Mutating a minibinder against ribosomal protein uL30

An isoleucine in a loop of bacterial large ribosomal subunit protein uL30 offered a greasy foothold among lysines and an arginine. The starting design, a 94-residue minibinder, met this site with its second and third helices.

Target sequence: MTEKKVTFFYVKQVKSTIARPKDQKATIKGMGLGKLNKIVKLADTPAARGMQQKVHHLTVVVDEAEYTAYTAK

Starting binder: QNRIKRIIKKIYEMIINYLEKAGDRPISADEFNDFIDDLMKIYALSEDELDELEDILDDRFGDVFEDLVKAKSKKEREAPVKKLSILFNKFINQ

This is the structural model for those sequences.
Amino acid sequence: MTEKKVTFFYVKQVKSTIARPKDQKATIKGMGLGKLNKIVKLADTPAARGMQQKVHHLTVVVDEAEYTAYTAK
Amino acid sequence: QNRIKRIIKKIYEMIINYLEKAGDRPISADEFNDFIDDLMKIYALSEDELDELEDILDDRFGDVFEDLVKAKSKKEREAPVKKLSILFNKFINQ
Repeated sequence: MTEKKVTFFYVKQVKSTIARPKDQKATIKGMGLGKLNKIVKLADTPAARGMQQKVHHLTVVVDEAEYTAYTAK
Repeated sequence: QNRIKRIIKKIYEMIINYLEKAGDRPISADEFNDFIDDLMKIYALSEDELDELEDILDDRFGDVFEDLVKAKSKKEREAPVKKLSILFNKFINQ
């Protein structure tokens, strides 16, 4: 039986929070986002997935290659 | 800094025109957010310039923008439009 490793997923902010309700702004900040085009690495947990789903209209899930290119800047 | 002020002046003018064309049609938060995001894309902004523009729009005008999208008619929008004009004039004249 192999030990399960912590997995991650990556979220990019593709829309600003301008004029959005304050609870959506707080969720974006709680994810470590807050700036257009920022990409964050999140532990793949139900809580993190729930945050992304709450703001799915402002974000997209991206792959590791895109995150790596973002961090190489 | 002078470029960001010019951009914000143009964004303000576009917002006023957009609100006048909307008349009594409500403007949702989704619609207004998309409109503002599209306006920011018109300019070839560096990452630092985009960050500064987002911060200014959110910090100085964010509460008024929320009031604009809560209004259900042209009449309800009159107060936040006046507040927007005041905040914009204070910003551009400092």

All structures and effects described here were computed, not measured. Each step was made on, and compared with, the best design so far, called the reference. Mutated residues are the binder's, and the partners they touch are the target's.

1. Binder Asn33, in helix 2, hydrogen-bonded to target Ser16, Ile18 and Arg20. Mutating it to Arg yielded a looser predicted binder. No reliable complex emerged, perhaps because a long, positive side chain fitted poorly beside Arg20.

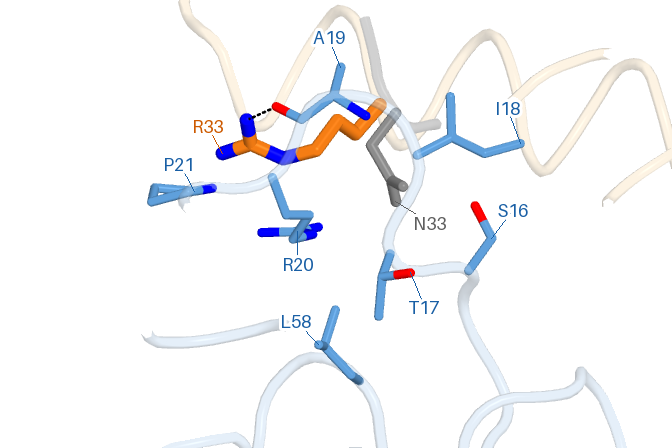
Asn33 to Arg (old side chain gray, new orange) near target Ser16, Ile18 and Arg20 (blue). In every panel, a dashed line is a polar contact in that particular model; the text follows the consensus of the predictions, so the two can differ.

2. Here Asn33 to His, Asp34 to Asn and Glu54 to Met were examined. Besides Asn33's bonds, the originals supplied Asp34's salt bridge to Lys15 and Glu54's hydrogen bond to the Leu36 backbone. Predicted binding was diminished. The binder's placement became uncertain, possibly because several polar anchors changed together.

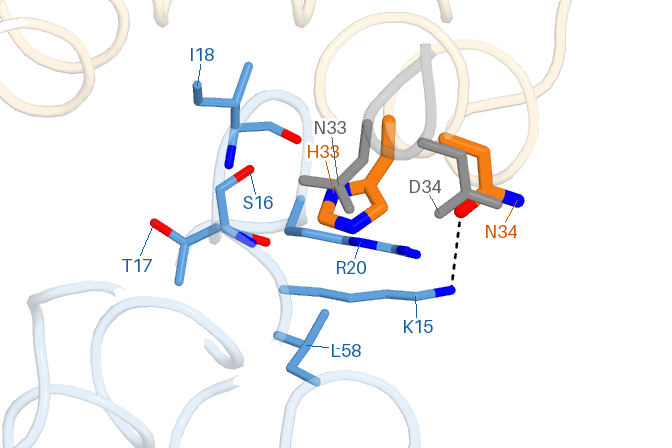
Asn33 to His and Asp34 to Asn near target Lys15, Ser16 and Arg20.

3. Binder Tyr18 became Leu, Pro26 became Ala and Glu66 became Met; only Glu66 had a steady partner, forming a salt bridge with Lys22. The complex showed essentially unchanged predicted binding. Met66 rested on Ala19 and Arg20, perhaps offsetting the lost charge pair. The reference stayed.

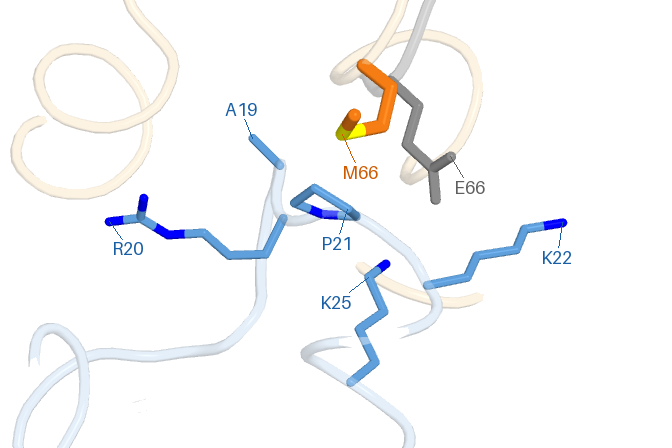
Glu66 to Met near target Ala19, Arg20 and Lys22.

4. Met40 lay against target Ile18, and Asp63 paired with Lys22. Met40 to Leu with Asp63 to Ile yielded a looser binder in the model. With no dependable structure, the cost of a branched side chain at 40 could not be separated from that of losing an acid.

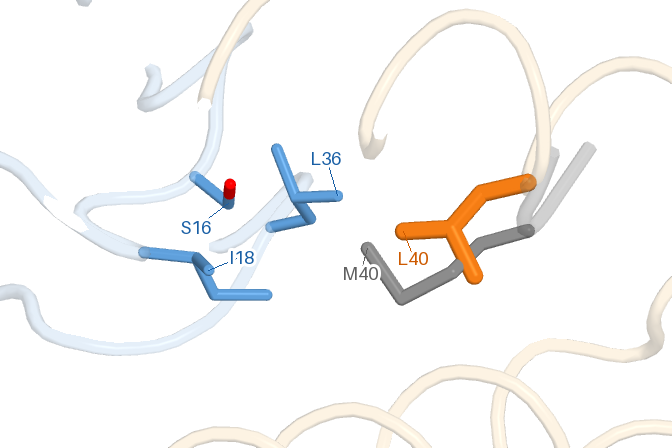
Met40 to Leu near target Ile18 and Leu36.

5. Asn33 to Gln lengthened the residue bonded to the target loop, while Leu57 to Ala shortened one touching Ile18. Computed binding was diminished. The docking was unresolved, but crowding at 33 or a cavity at 57 could have contributed.

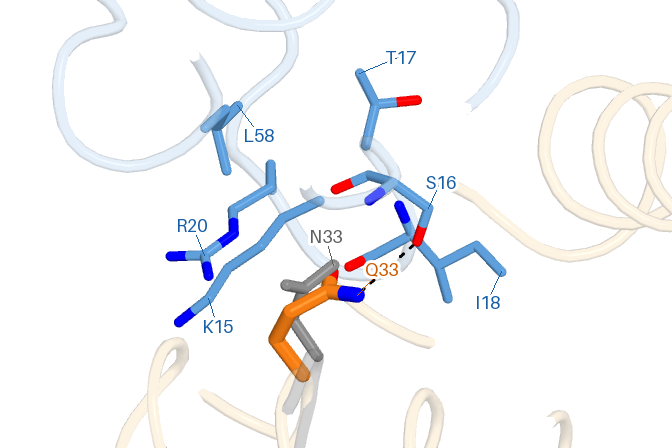
Asn33 to Gln near target Ser16, Ile18 and Arg20.

6. Ala29 only grazed Ala19 and Arg20, and Asp58 paired with Lys25. Following Ala29 to Ser and Asp58 to Glu, the complex showed improved predicted binding. Ser29 hydrogen-bonded to the Ala19 backbone. Glu58 kept the salt bridge, bonded to Thr17 and the Ile18 backbone, and leaned on Ile18, probably thanks to its extra carbon. Both entered the reference.

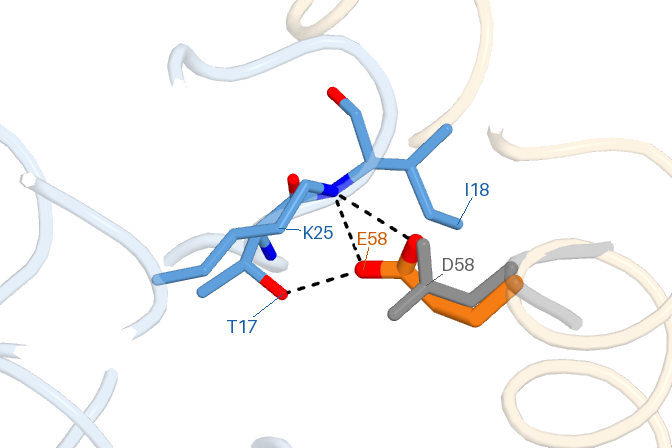
Asp58 to Glu near target Thr17, Ile18 and Lys25.

7. Glu47, in helix 3, formed a salt bridge with the target's terminal Lys73. Glu47 to Gln yielded a tighter predicted binder and was kept. Gln47 hydrogen-bonded to Asn37 and the Leu36 backbone, while binder Asp51 gained a backbone hydrogen bond with Lys35. An amide can both donate and accept such bonds, which may have outweighed an exposed charge pair.

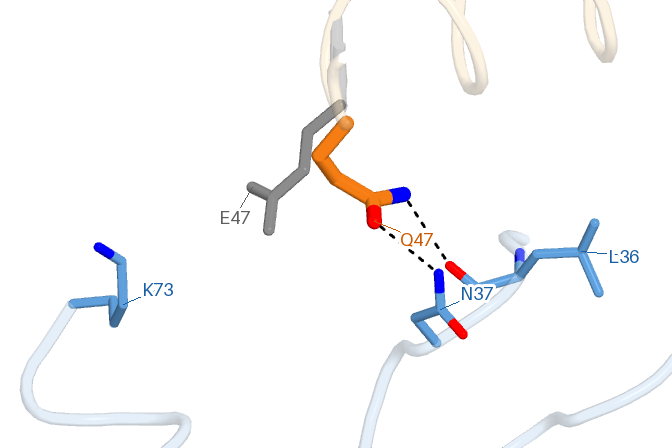
Glu47 to Gln near target Leu36, Asn37 and Lys73.

8. Here Lys41 to Ile accompanied Glu66 to Met. Lys41 had no steady partner, and Glu66 still engaged Lys22. Modelled binding was enhanced, and both were retained. Met66 settled on Ala19 and Arg20, Ile41 made no lasting contact, and binder Asp63 lost its bridge to Lys22. Met66 had also appeared in the neutral step 3, so the contacts did not fully explain the gain.

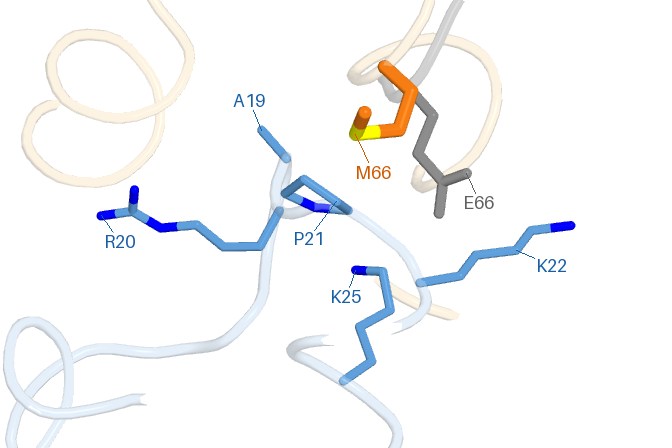
Glu66 to Met near target Ala19, Arg20 and Lys22.

9. Lys9, without a steady partner, became Arg; the loop-binding Asn33 became Ser; and Glu54, touching Ser16, Lys35 and the Leu36 backbone, became Gln. The complex showed improved computed binding, and all three were carried forward. Ser33 gave up Ser16 but held Arg20 and the Ile18 backbone, while Gln54 kept its backbone bond and lay along Lys35 and Leu36. Binder Asp34 gained a bridge to Arg20. A smaller residue at 33 may have let the loop settle, though no mutation was isolated.

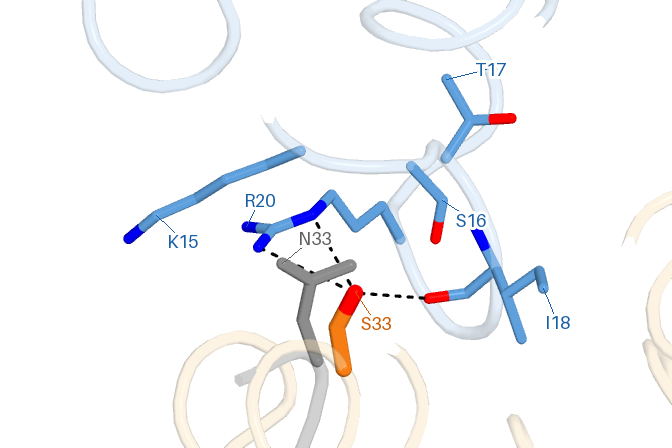
Asn33 to Ser near target Ser16, Ile18 and Arg20.

10. Phe32 touched Ala19, whereas Glu52 had no steady partner. Phe32 to Leu with Glu52 to Asp yielded a binder predicted to be about equivalent to the reference, which stayed. Leu32 still reached Ala19, suggesting that this contact needed no aromatic ring.

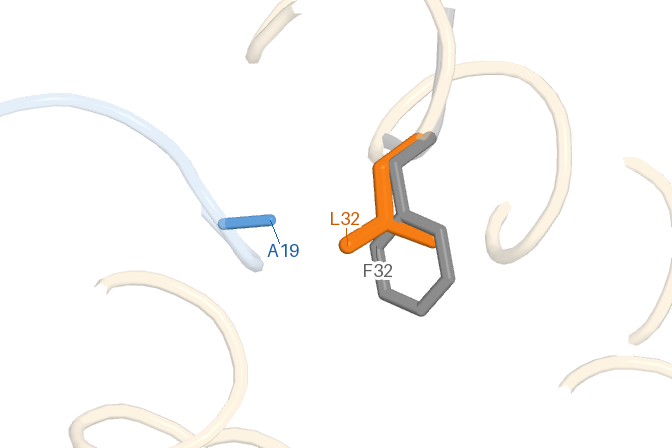
Phe32 to Leu near target Ala19.

11. Here Leu57, in contact with target Ile18, was mutated to Lys. Predicted binding was sharply diminished. Lys57 still touched Ile18, but binder Glu58 lost its bond to that residue's backbone. Putting a charge into a nonpolar cluster was probably costly.

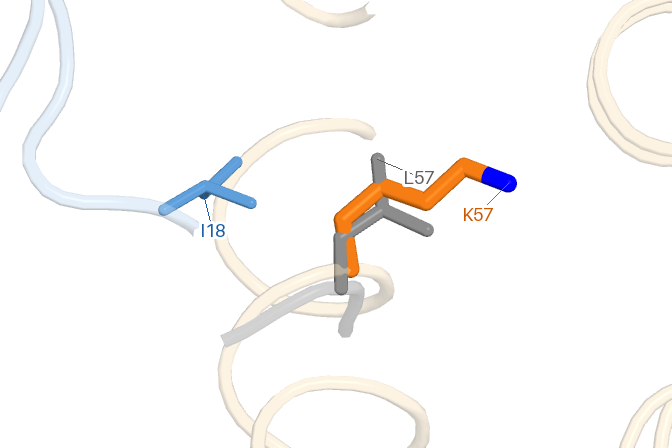
Leu57 to Lys near target Ile18.

12. Asp30 formed a salt bridge with Arg20. Following Asp30 to Pro, modelled binding was about the same, and the reference stood. Pro30 merely brushed Arg20. The bridge may have been dispensable because binder Asp34 also paired with that arginine.

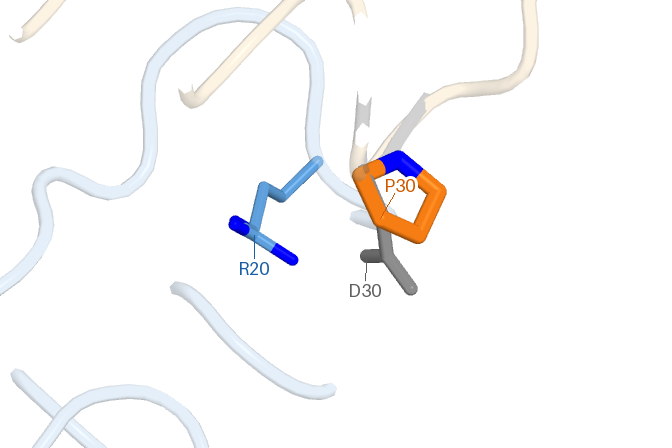
Asp30 to Pro near target Arg20.

13. Met40 touched Ile18, and Met66 covered Ala19 and Arg20. Met40 to Tyr with Met66 to Trp yielded a much looser predicted binder. Tyr40 left Ile18 for Leu36, Trp66 additionally reached Pro21, and binder Ser33 lost its bond to Arg20. The bulky rings may have displaced the loop.

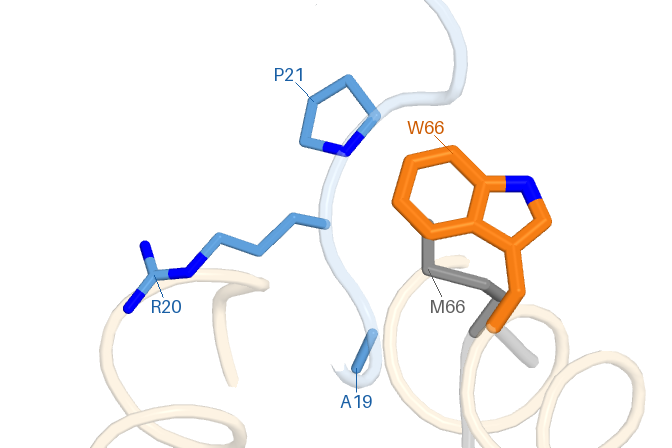
Met66 to Trp near target Ala19, Arg20 and Pro21.

14. Here Asp34 to Asn, Asp51 to Asn and Gln54 to Met were examined. Asp34 bridged Lys15 and Arg20, Asp51 touched Lys35, and Gln54 bonded to the Leu36 backbone. Computed binding was diminished. Asn34 offered only hydrogen bonds in place of salt bridges, Asn51 stayed on Lys35, and Met54 packed without the backbone bond. Weaker polar anchoring was a plausible cause.

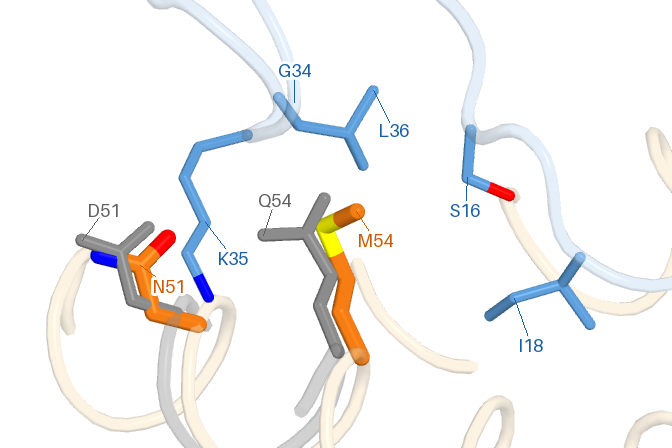
Gln54 to Met and Asp51 to Asn near target Lys35 and Leu36.

15. Gln47 and Gln54 both held the Leu36 backbone, and Glu58 engaged Ile18 and Lys25. Following Gln47 to Phe, Gln54 to Asn and Glu58 to Lys, predicted binding was severely impaired. Phe47 simply rested on Asn37, and the other two scarcely reached the target. Lost hydrogen bonds and a positive charge near Lys25 probably outweighed new salt bridges from binder Asp37 and Asp51.

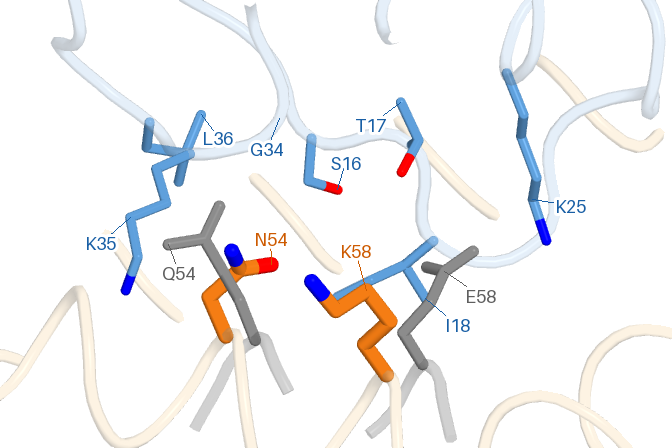
Gln54 to Asn and Glu58 to Lys near target Ile18, Lys25 and Leu36.

16. Gln47 bonded to Leu36 and Asn37, Leu50 touched Leu36, and Phe65 covered Ile18 and Ala19. Gln47 to Glu, Leu50 to Ile and Phe65 to Lys together yielded a far looser modelled binder. No trustworthy arrangement was found. Undoing step 7 probably hurt, as might a charge beside Ile18.

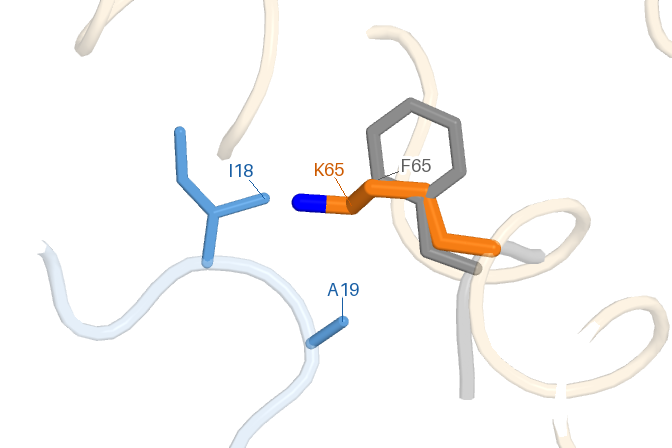
Phe65 to Lys near target Ile18 and Ala19.

17. Here Ile36 to Trp joined Gln54 to Glu. Binder Ile36 touched target Ile18, and Gln54 held Lys35 and Leu36. Predicted binding was greatly diminished. Trp36 stayed on Ile18 and Glu54 kept the backbone bond, but binder Ser33 lost its bond to Ile18 and Asp34 its bridge to Arg20. Since earlier references had carried Glu54, the tryptophan's bulk was the likelier cause.

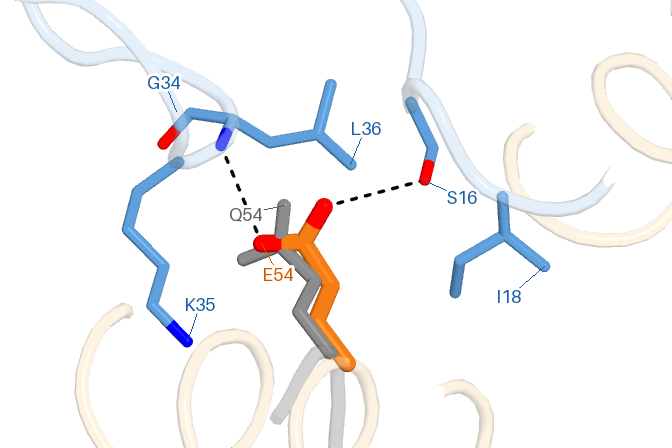
Gln54 to Glu near target Ser16, Ile18 and Leu36.

18. Met40 touched Ile18, and Asp55 paired with Lys35. Following Met40 to Phe and Asp55 to Trp, computed binding was strongly impaired. Phe40 reached Ile18 and Leu36, Trp55 found no steady partner, and binder Ser33 lost its bond to Arg20, as in step 13. Crowding at 40 and the missing salt bridge may both have mattered.

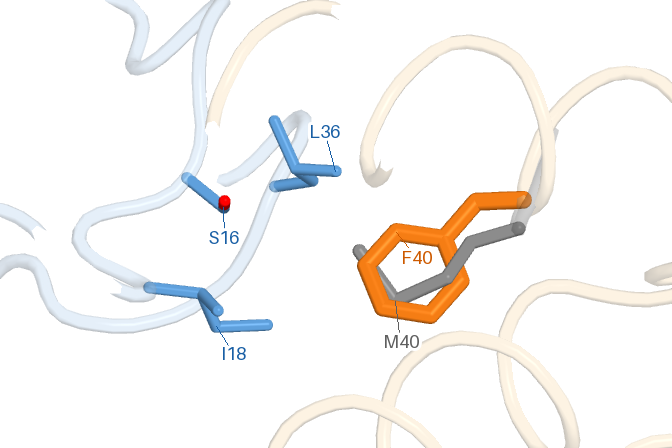
Met40 to Phe near target Ile18 and Leu36.

The best design was the reference from step 9, combining Arg9, Ser29, Ser33, Ile41, Gln47, Gln54, Glu58 and Met66. Its interface was modelled with confidence, and its predicted binding was far better than the starting design's.

Final binder: QNRIKRIIRKIYEMIINYLEKAGDRPISSDEFSDFIDDLMIIYALSQDELDELQDILEDRFGDVFMDLVKAKSKKEREAPVKKLSILFNKFINQ

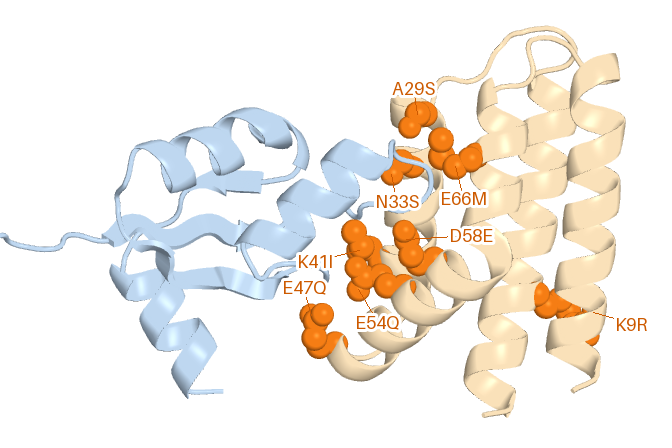
The final complex, with the target pale blue, the binder pale orange and mutated side chains as orange spheres.

The predictions favored a nonpolar cradle for target Ile18, made of binder Ile36, Met40, Leu57 and Phe65, with Leu50 against target Leu36 and Met66 over Ala19 and Arg20. Around it they favored small polar binder residues at 29 and 33 for the loop backbone, Asp37 for target Ser16, and glutamines at 47 and 54 for the Leu36 backbone. The preferred design also set acids at 34, 55 and 58 against the target's Lys15, Arg20, Lys35 and Lys25. Binder positions 30 and 32 tolerated the replacements tried.

The clearest things to avoid were Arg at 33 and Lys at 57, each unfavorable alone. The predictions also disfavored larger residues at 33, aromatic rings at 36 or 40, and lysines at 58 or 65, although that evidence came from combined mutations.